Single replacements in a minibinder against an HPt domain

The target was an HPt domain-containing protein from Planctomycetota, or possibly one domain of it. Its site was mostly helical, with a hydrophobic patch bordered by acidic side chains, an arginine and a stretch of small residues.

Target sequence: MTATTVATGPIYSTFGDDPDMGELVDMFVGEIPDRIAALEAQFAEGDLTRLGQTAHQLKGAAGSYGFPCVTPVAARVEAAAKGNEPEDRVREALDELVAMCGRMRAGAGQ

The starting design, a minibinder of 66 residues: MEEVRRRLIEANKEEIAEFPEEIGRIMDRILRKREDAPDKEAVFQRIKHLILHFVKKRRAARRASQ

The predicted pose of the binder on its target:
Amino acid sequence: MTATTVATGPIYSTFGDDPDMGELVDMFVGEIPDRIAALEAQFAEGDLTRLGQTAHQLKGAAGSYGFPCVTPVAARVEAAAKGNEPEDRVREALDELVAMCGRMRAGAGQ
Amino acid sequence: MEEVRRRLIEANKEEIAEFPEEIGRIMDRILRKREDAPDKEAVFQRIKHLILHFVKKRRAARRASQ
């Protein structure tokens, strides 16, 4: 079964062989830990308005820098936060986003 | 670097109107990264090139998704 390699492998930008986009992607990937920290803090504070805003921004940025698989996961966090879904539903969506962001890598891959 | 930012905004108004958040981040990141660069015109030309390249790639990706 190939599901394990899809679920756990590094994620590279679709722009990986473009040296100009590579510079932009490097900067974006380098910011990911800070964006995750903001999401976690906003969740811990119960600030669903800011959580939704931060998730919305990540949703747009991920697509712009060639990480389309992140877009629907960020959108789920945005929707859960803006819809005032139960805490465990928001936590679950956020866990999925954090896990996916941890797999993101700069560069072109193999 | 305020002058370089102002020039970039003026030169790329249409691009910024289309992708304001993303282009704002491009300018902020690279201007901060290169704030000590001695050749400010080179910084301007590099960022302008990256903005136009980014927009070209984004427009192509948008068309492919339609």

The binder met the site with its second and third helices. Helix 2 lay across target Leu24, Met27, Glu31 and Arg35, while helix 3 ran from target Asp18 and Asp20 toward Ser64 and Tyr65. Each effect described here rests on a computed assessment of a predicted structure, and nothing was measured. Every mutant was compared with the working design, meaning the best one up to that point.

The first replacement was His49Glu in helix 3, where the histidine lay against target Asp20 and hydrogen-bonded to it. The mutant ranked worse and was set aside. It could not be placed on the target with confidence, so its contacts were unknown, but repulsion between the new carboxylate and Asp20 was a reasonable guess.

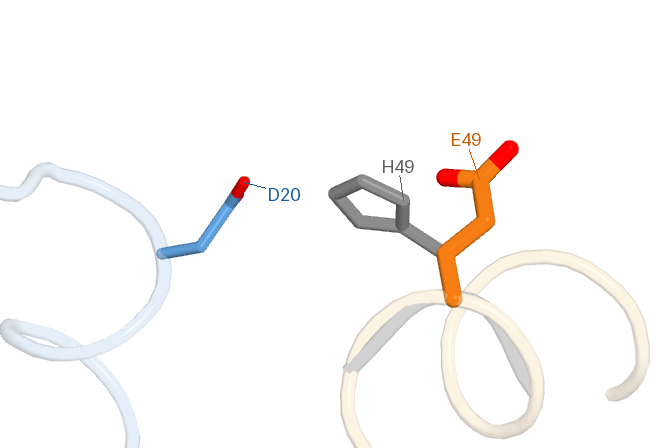
His49Glu laid onto the earlier design's pose, with the old side chain in gray, the new one in orange and target Asp20 in blue. The close-ups each come from a single predicted structure, whose polar contacts are dashed; the text follows the consensus of the predictions, so the two can differ.

Farther along helix 3, Arg58Ala shortened a side chain that touched target Ser64 and formed a hydrogen bond with it. Predicted affinity increased greatly, and this became the working design. Ala58 only grazed Ser64. Binder Ala61 now met target Gly63 and binder Arg25 met target Glu31, while binder Ile30 and Phe54 left target Met27 and Leu24, respectively. The arginine's bulk had probably cost more than its hydrogen bond returned, keeping the helix from settling against the target's small residues.

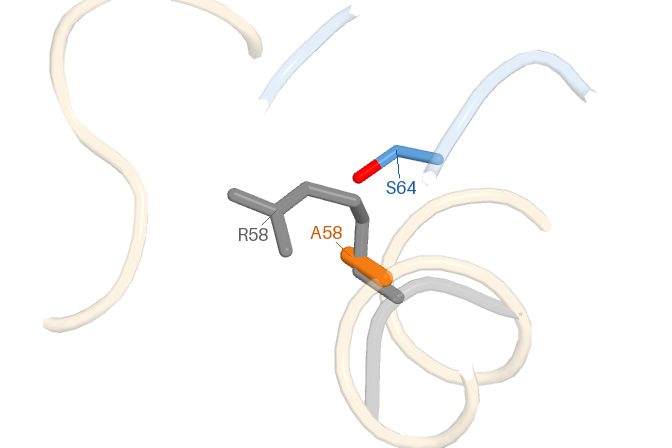
Arg58Ala beside target Ser64, with the old binder laid onto the new pose.

In helix 2, Arg29Tyr replaced an arginine that rested on target Met27 and Glu31 and formed a salt bridge with the latter. The mutant ranked far better and was carried forward. Tyr29 kept only the Met27 contact; elsewhere, binder Glu22 gained packing against target Tyr65, and binder Arg25 lost its packing on Glu31. An aromatic ring makes a good partner for methionine, and that fit may have outweighed the lost salt bridge.

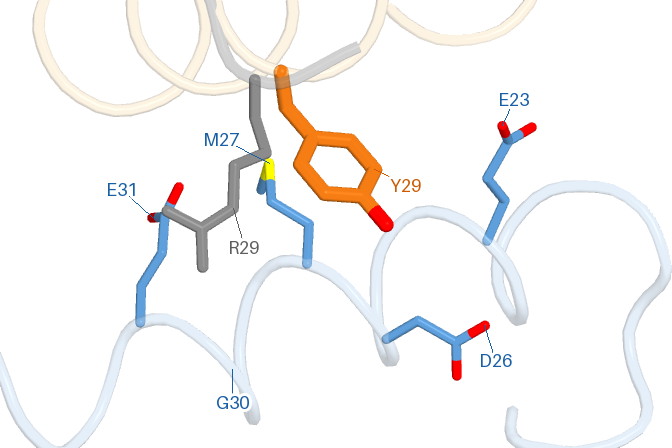
Arg29Tyr among target Glu23, Asp26, Met27, Gly30 and Glu31.

Phe54Tyr added a hydroxyl to the helix 3 ring that sat against target Ser64 and Tyr65. Predicted binding was weaker, so phenylalanine stayed. The tyrosine touched the same residues, which left the loss unexplained by contacts, although a hydroxyl can be costly if it sheds water without finding a partner.

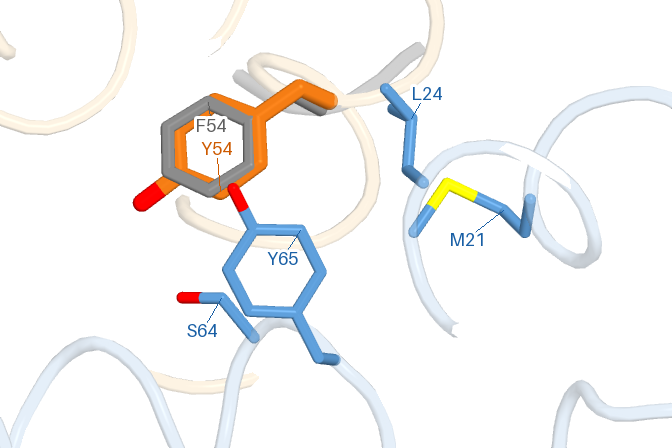
Phe54Tyr with target Met21, Leu24, Ser64 and Tyr65.

Glu22Asn changed a helix 2 residue that formed a salt bridge with target Arg35, hydrogen-bonded to Tyr65, and packed against Ala61 and Tyr65 of the target. This mutant ranked far worse and was dropped. Asn22 retained only the packing on Tyr65, and binder His53 moved its hydrogen bond from target Asp20 to Asp18. A shorter, neutral side chain apparently could not stand in for the carboxylate's polar contacts.

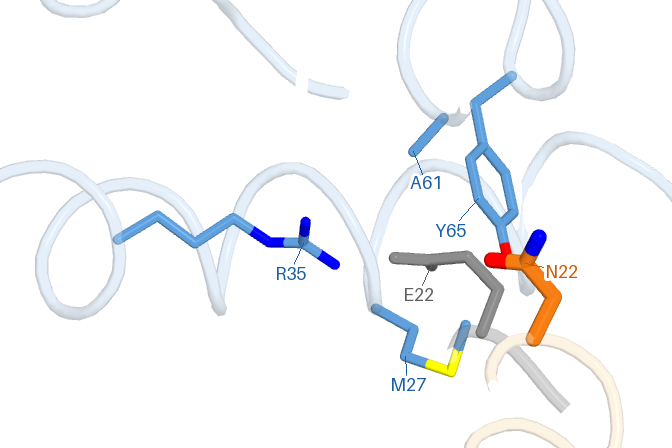
Glu22Asn with target Met27, Arg35, Ala61 and Tyr65.

Arg34Tyr exchanged a helix 2 arginine that was paired with target Glu23. Predicted affinity was about the same, and the working design kept its arginine. The tyrosine made a hydrogen bond to Glu23 in place of the salt bridge, suggesting that either interaction would serve or that neither contributed much.

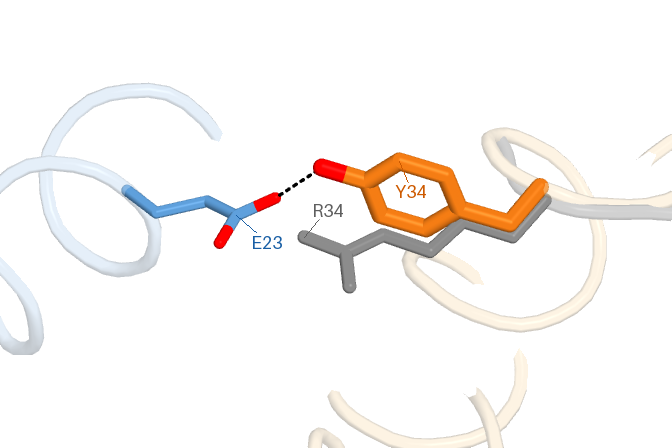
Arg34Tyr next to target Glu23.

Ala58Leu put a larger hydrophobic group in helix 3, where the alanine scarcely reached target Ser64. Predicted binding was much weaker, and alanine was retained. Leu58 did pack against Ser64, but in helix 2, Glu22 lost its salt bridge to target Arg35, Arg25 stopped packing on that residue, and Glu21 left target Gln57. The added bulk seemed to shift the whole binder, buying a local contact at the expense of distant ones.

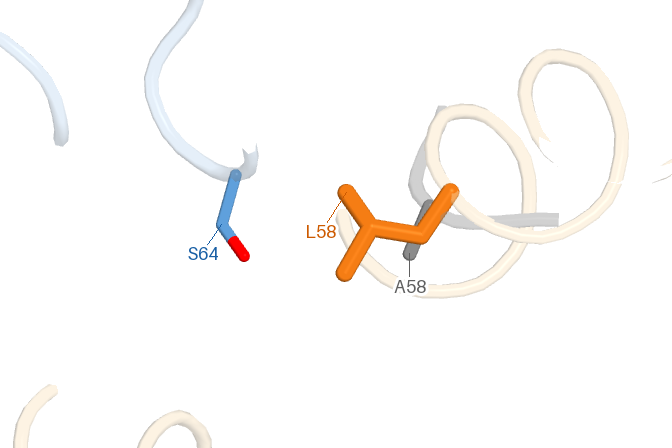
Ala58Leu beside target Ser64, with the old binder laid onto the new pose.

Arg25Asp reversed a charge in helix 2. The arginine had formed a salt bridge with target Glu31 and lain against target Met27 and Arg35, despite sharing the latter's charge. The mutant ranked far worse and was discarded. Asp25 still touched Met27 but put a negative charge near Glu31, and binder Glu22 lost its polar contacts with target Arg35 and Tyr65. Losing the Glu31 pairing was a likely cause, perhaps compounded by repulsion.

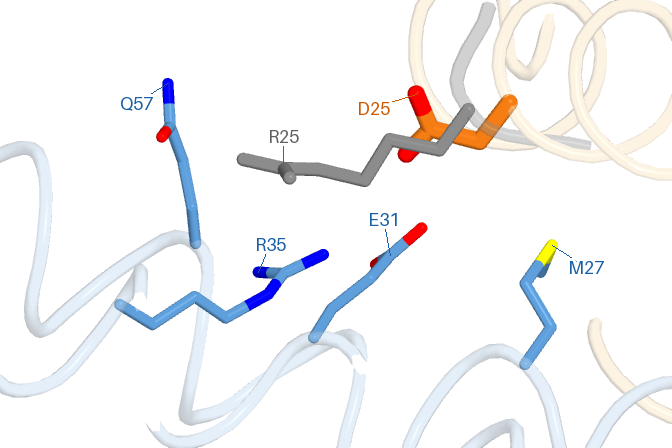
Arg25Asp with target Met27, Glu31, Arg35 and Gln57.

Arg25His replaced the same partner of target Glu31 with a shorter, mostly neutral ring. Predicted affinity decreased sharply, leaving the working design as it was. His25 touched only target Met27, and the salt bridge from binder Glu22 to target Arg35 disappeared again. An acidic side chain was evidently not required for a large loss here.

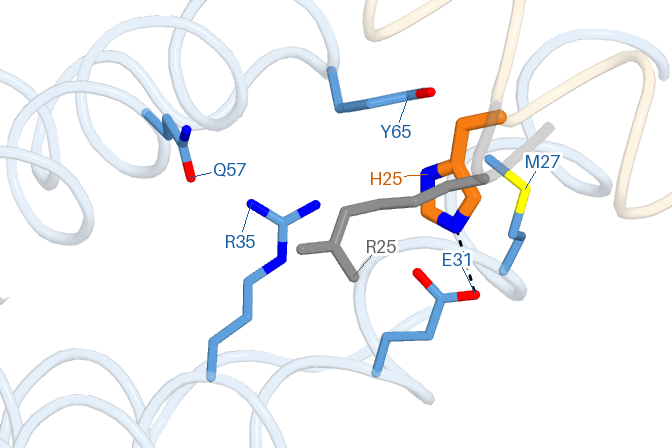
Arg25His with target Met27, Glu31, Arg35, Gln57 and Tyr65.

With Arg25Asn, a small neutral amide took the arginine's place beside target Met27, Glu31 and Arg35. It also ranked far worse and was not kept. Asn25 held only the Met27 contact, although this time binder Glu22 kept its partners. The aspartate, histidine and asparagine all lacked the Glu31 salt bridge and the packing on Arg35, which pointed to a need for arginine's reach and positive charge.

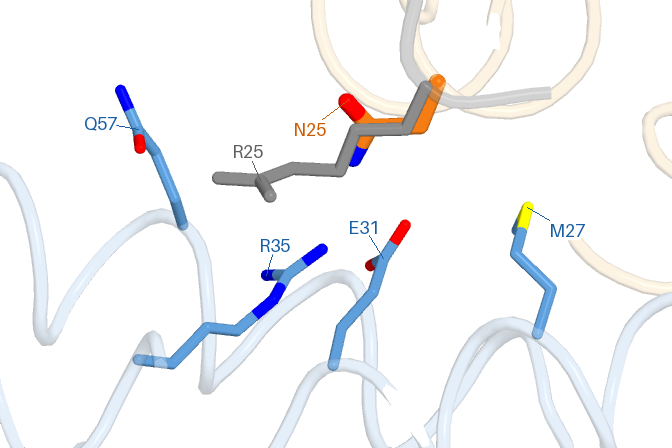
Arg25Asn with target Met27, Glu31, Arg35 and Gln57.

Back in helix 3, Lys57Ala trimmed a lysine that leaned on target Phe15 and Met21. Predicted binding was stronger, and the replacement joined the working design. Ala57 kept both contacts, and binder Arg46 gained a hydrogen bond to the backbone of target Pro19. A methyl group may have been enough for this hydrophobic spot, without the cost of holding a flexible, charged chain there.

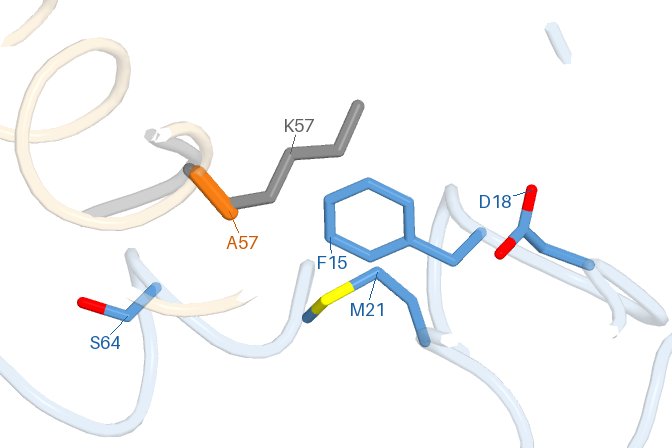
Lys57Ala with target Phe15, Asp18, Met21 and Ser64.

Ala58Leu was then tried with Ala57 next door, again replacing an alanine that just brushed target Ser64. The mutant ranked far worse, so Ala58 remained. As before, the leucine pressed against Ser64 while binder Glu22 lost its salt bridge to target Arg35 and binder Glu21 left target Gln57. Shrinking the neighbor had apparently made no usable room.

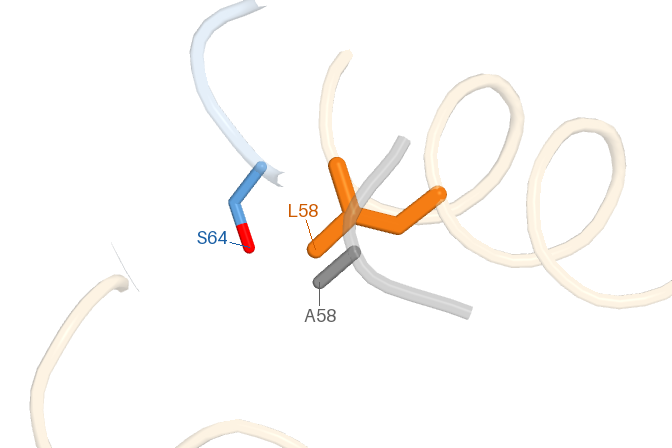
Ala58Leu next to target Ser64.

Glu22Leu put a nonpolar side chain in place of the helix 2 glutamate that engaged target Arg35, Ala61 and Tyr65. A large decrease in predicted affinity followed, and glutamate stayed. Leu22 touched only target Ala61, while binder Arg25 came away from target Arg35 and binder Ile26 from target Met27. Like asparagine, leucine lacked the salt bridge and the Tyr65 hydrogen bond, strengthening the case that the carboxylate mattered.

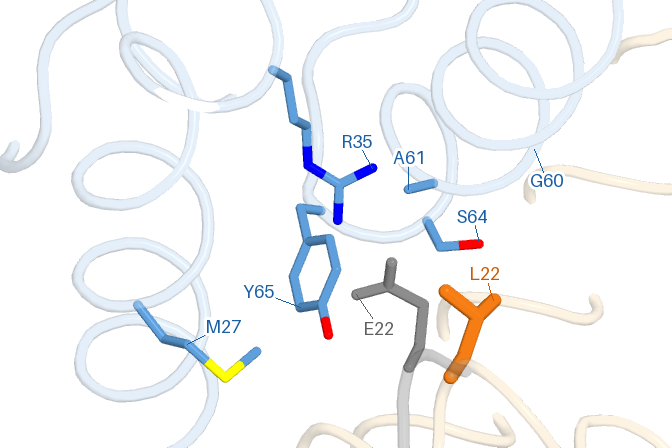
Glu22Leu with target Met27, Arg35, Gly60, Ala61, Ser64 and Tyr65.

Glu21Leu made the same exchange one position earlier, where the glutamate rested against target Gln57. The ranking hardly moved, and the replacement was not adopted. Leu21 lay against Gln57 too, so this contact did not seem to depend on charge.

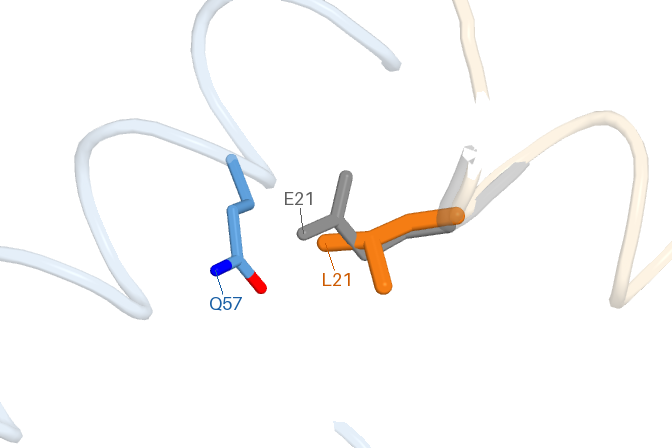
Glu21Leu beside target Gln57.

Ile26Arg introduced a charge where helix 2 covered target Leu24 and Met27. Predicted binding became far weaker, and isoleucine was kept. Arg26 preserved that packing and even formed a salt bridge with target Glu31, but it came close to the positive charge of target Arg35. Binder Ile30 and Lys33 also lost their contacts with target Glu23. Repulsion and the cost of placing a charge over a hydrophobic patch probably exceeded the value of the new pairing.

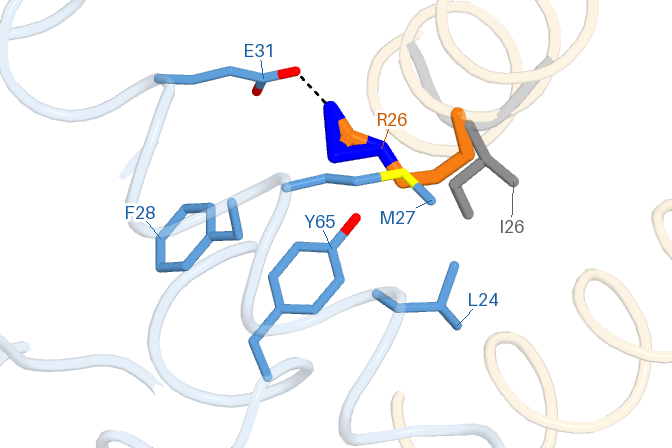
Ile26Arg with target Leu24, Met27, Phe28, Glu31 and Tyr65.

Glu21Tyr swapped the helix 2 glutamate beside target Gln57 for an aromatic residue. Predicted affinity was essentially unchanged, and the working design stood. Tyr21 maintained the Gln57 contact, while binder Arg25 moved away from target Arg35. With glutamate, leucine and tyrosine ranking alike, this position looked permissive.

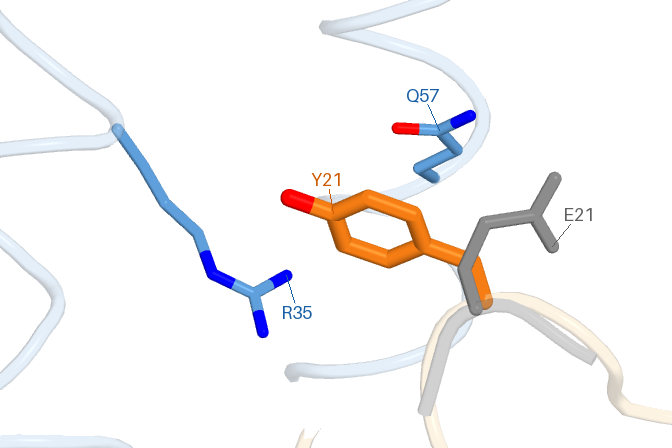
Glu21Tyr with target Arg35 and Gln57.

Ile30Leu moved the branch point of a helix 2 side chain that touched target Glu23. The mutant ranked about level with the working design and was not carried forward. Leu30 made the same contact, and binder Glu22 lost its packing on target Tyr65 without evident cost. Either isomer seemed to fill the space adequately.

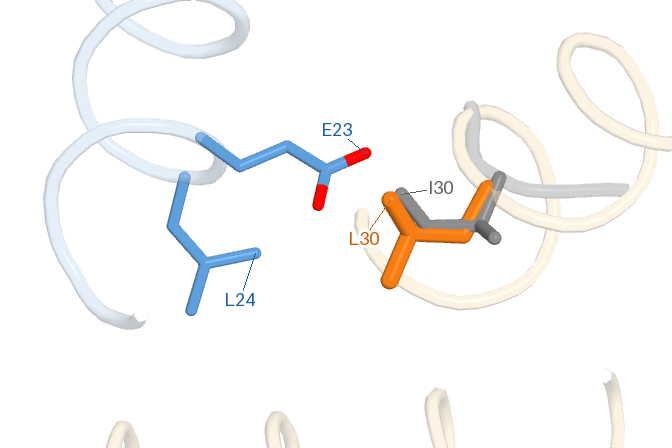
Ile30Leu with target Glu23 and Leu24.

Ala61Leu enlarged the helix 3 residue that sat on target Gly63. Predicted affinity decreased, so alanine remained. Leu61 still met Gly63, but binder Ala57 lost touch with target Phe15 and Met21. Glycine lets another helix approach closely, and the leucine probably propped this part of the binder away from the surface.

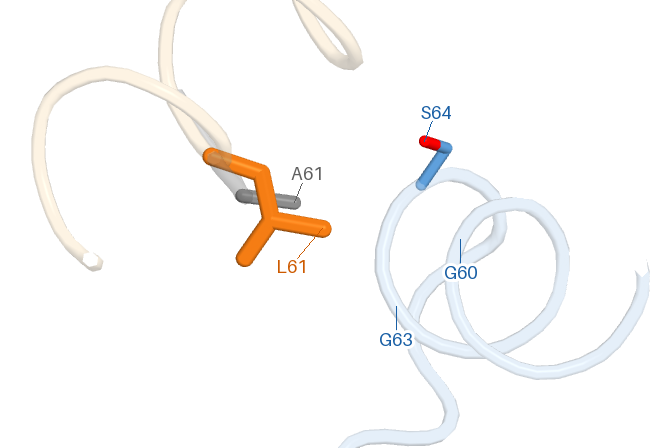
Ala61Leu with target Gly60, Gly63 and Ser64.

The best design overall combined Arg58Ala, Arg29Tyr and Lys57Ala. It ranked far better than the starting design, and its interface was predicted with confidence.

Its sequence: MEEVRRRLIEANKEEIAEFPEEIGRIMDYILRKREDAPDKEAVFQRIKHLILHFVKAARAARRASQ

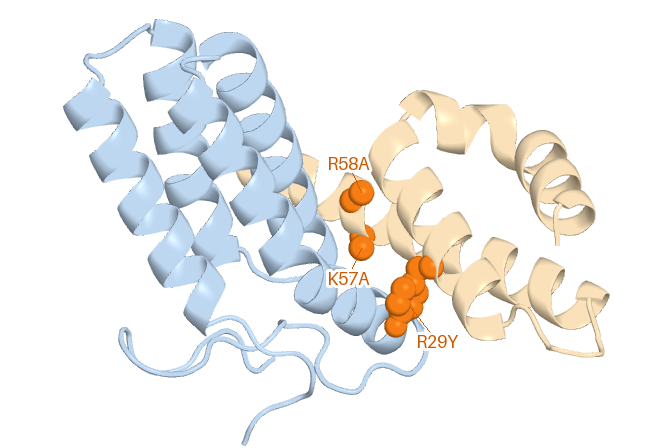
The whole final complex, with the target in pale blue, the binder in pale orange and the side chains of binder Tyr29, Ala57 and Ala58 as orange spheres.

On binder helix 2, the predictions favored a pair of complementary charges beside a hydrophobic center. Position 22 called for glutamate, reaching target Arg35 and Tyr65, and position 25 for arginine, reaching target Glu31; every alternative tried at either position ranked far worse. Over target Leu24 and Met27, binder Ile26 and Tyr29 were each much preferred to arginine, even though arginine could form a salt bridge from either position. Binder positions 21, 30 and 34 tolerated the replacements tried, with no clear gain.

On helix 3, the predictions favored a close approach, with alanine at 57 against target Phe15 and Met21, at 58 beside target Ser64, and at 61 over target Gly63. They also preferred phenylalanine to tyrosine at 54 and histidine to glutamate at 49. Binder Arg46, Leu50 and His53 gathered around target Asp20 as well, but were never varied. The things to avoid for predicted binding were an acid facing target Asp20 or Glu31, a charge over the hydrophobic patch, and bulk where helix 3 passed the target's glycine and serine.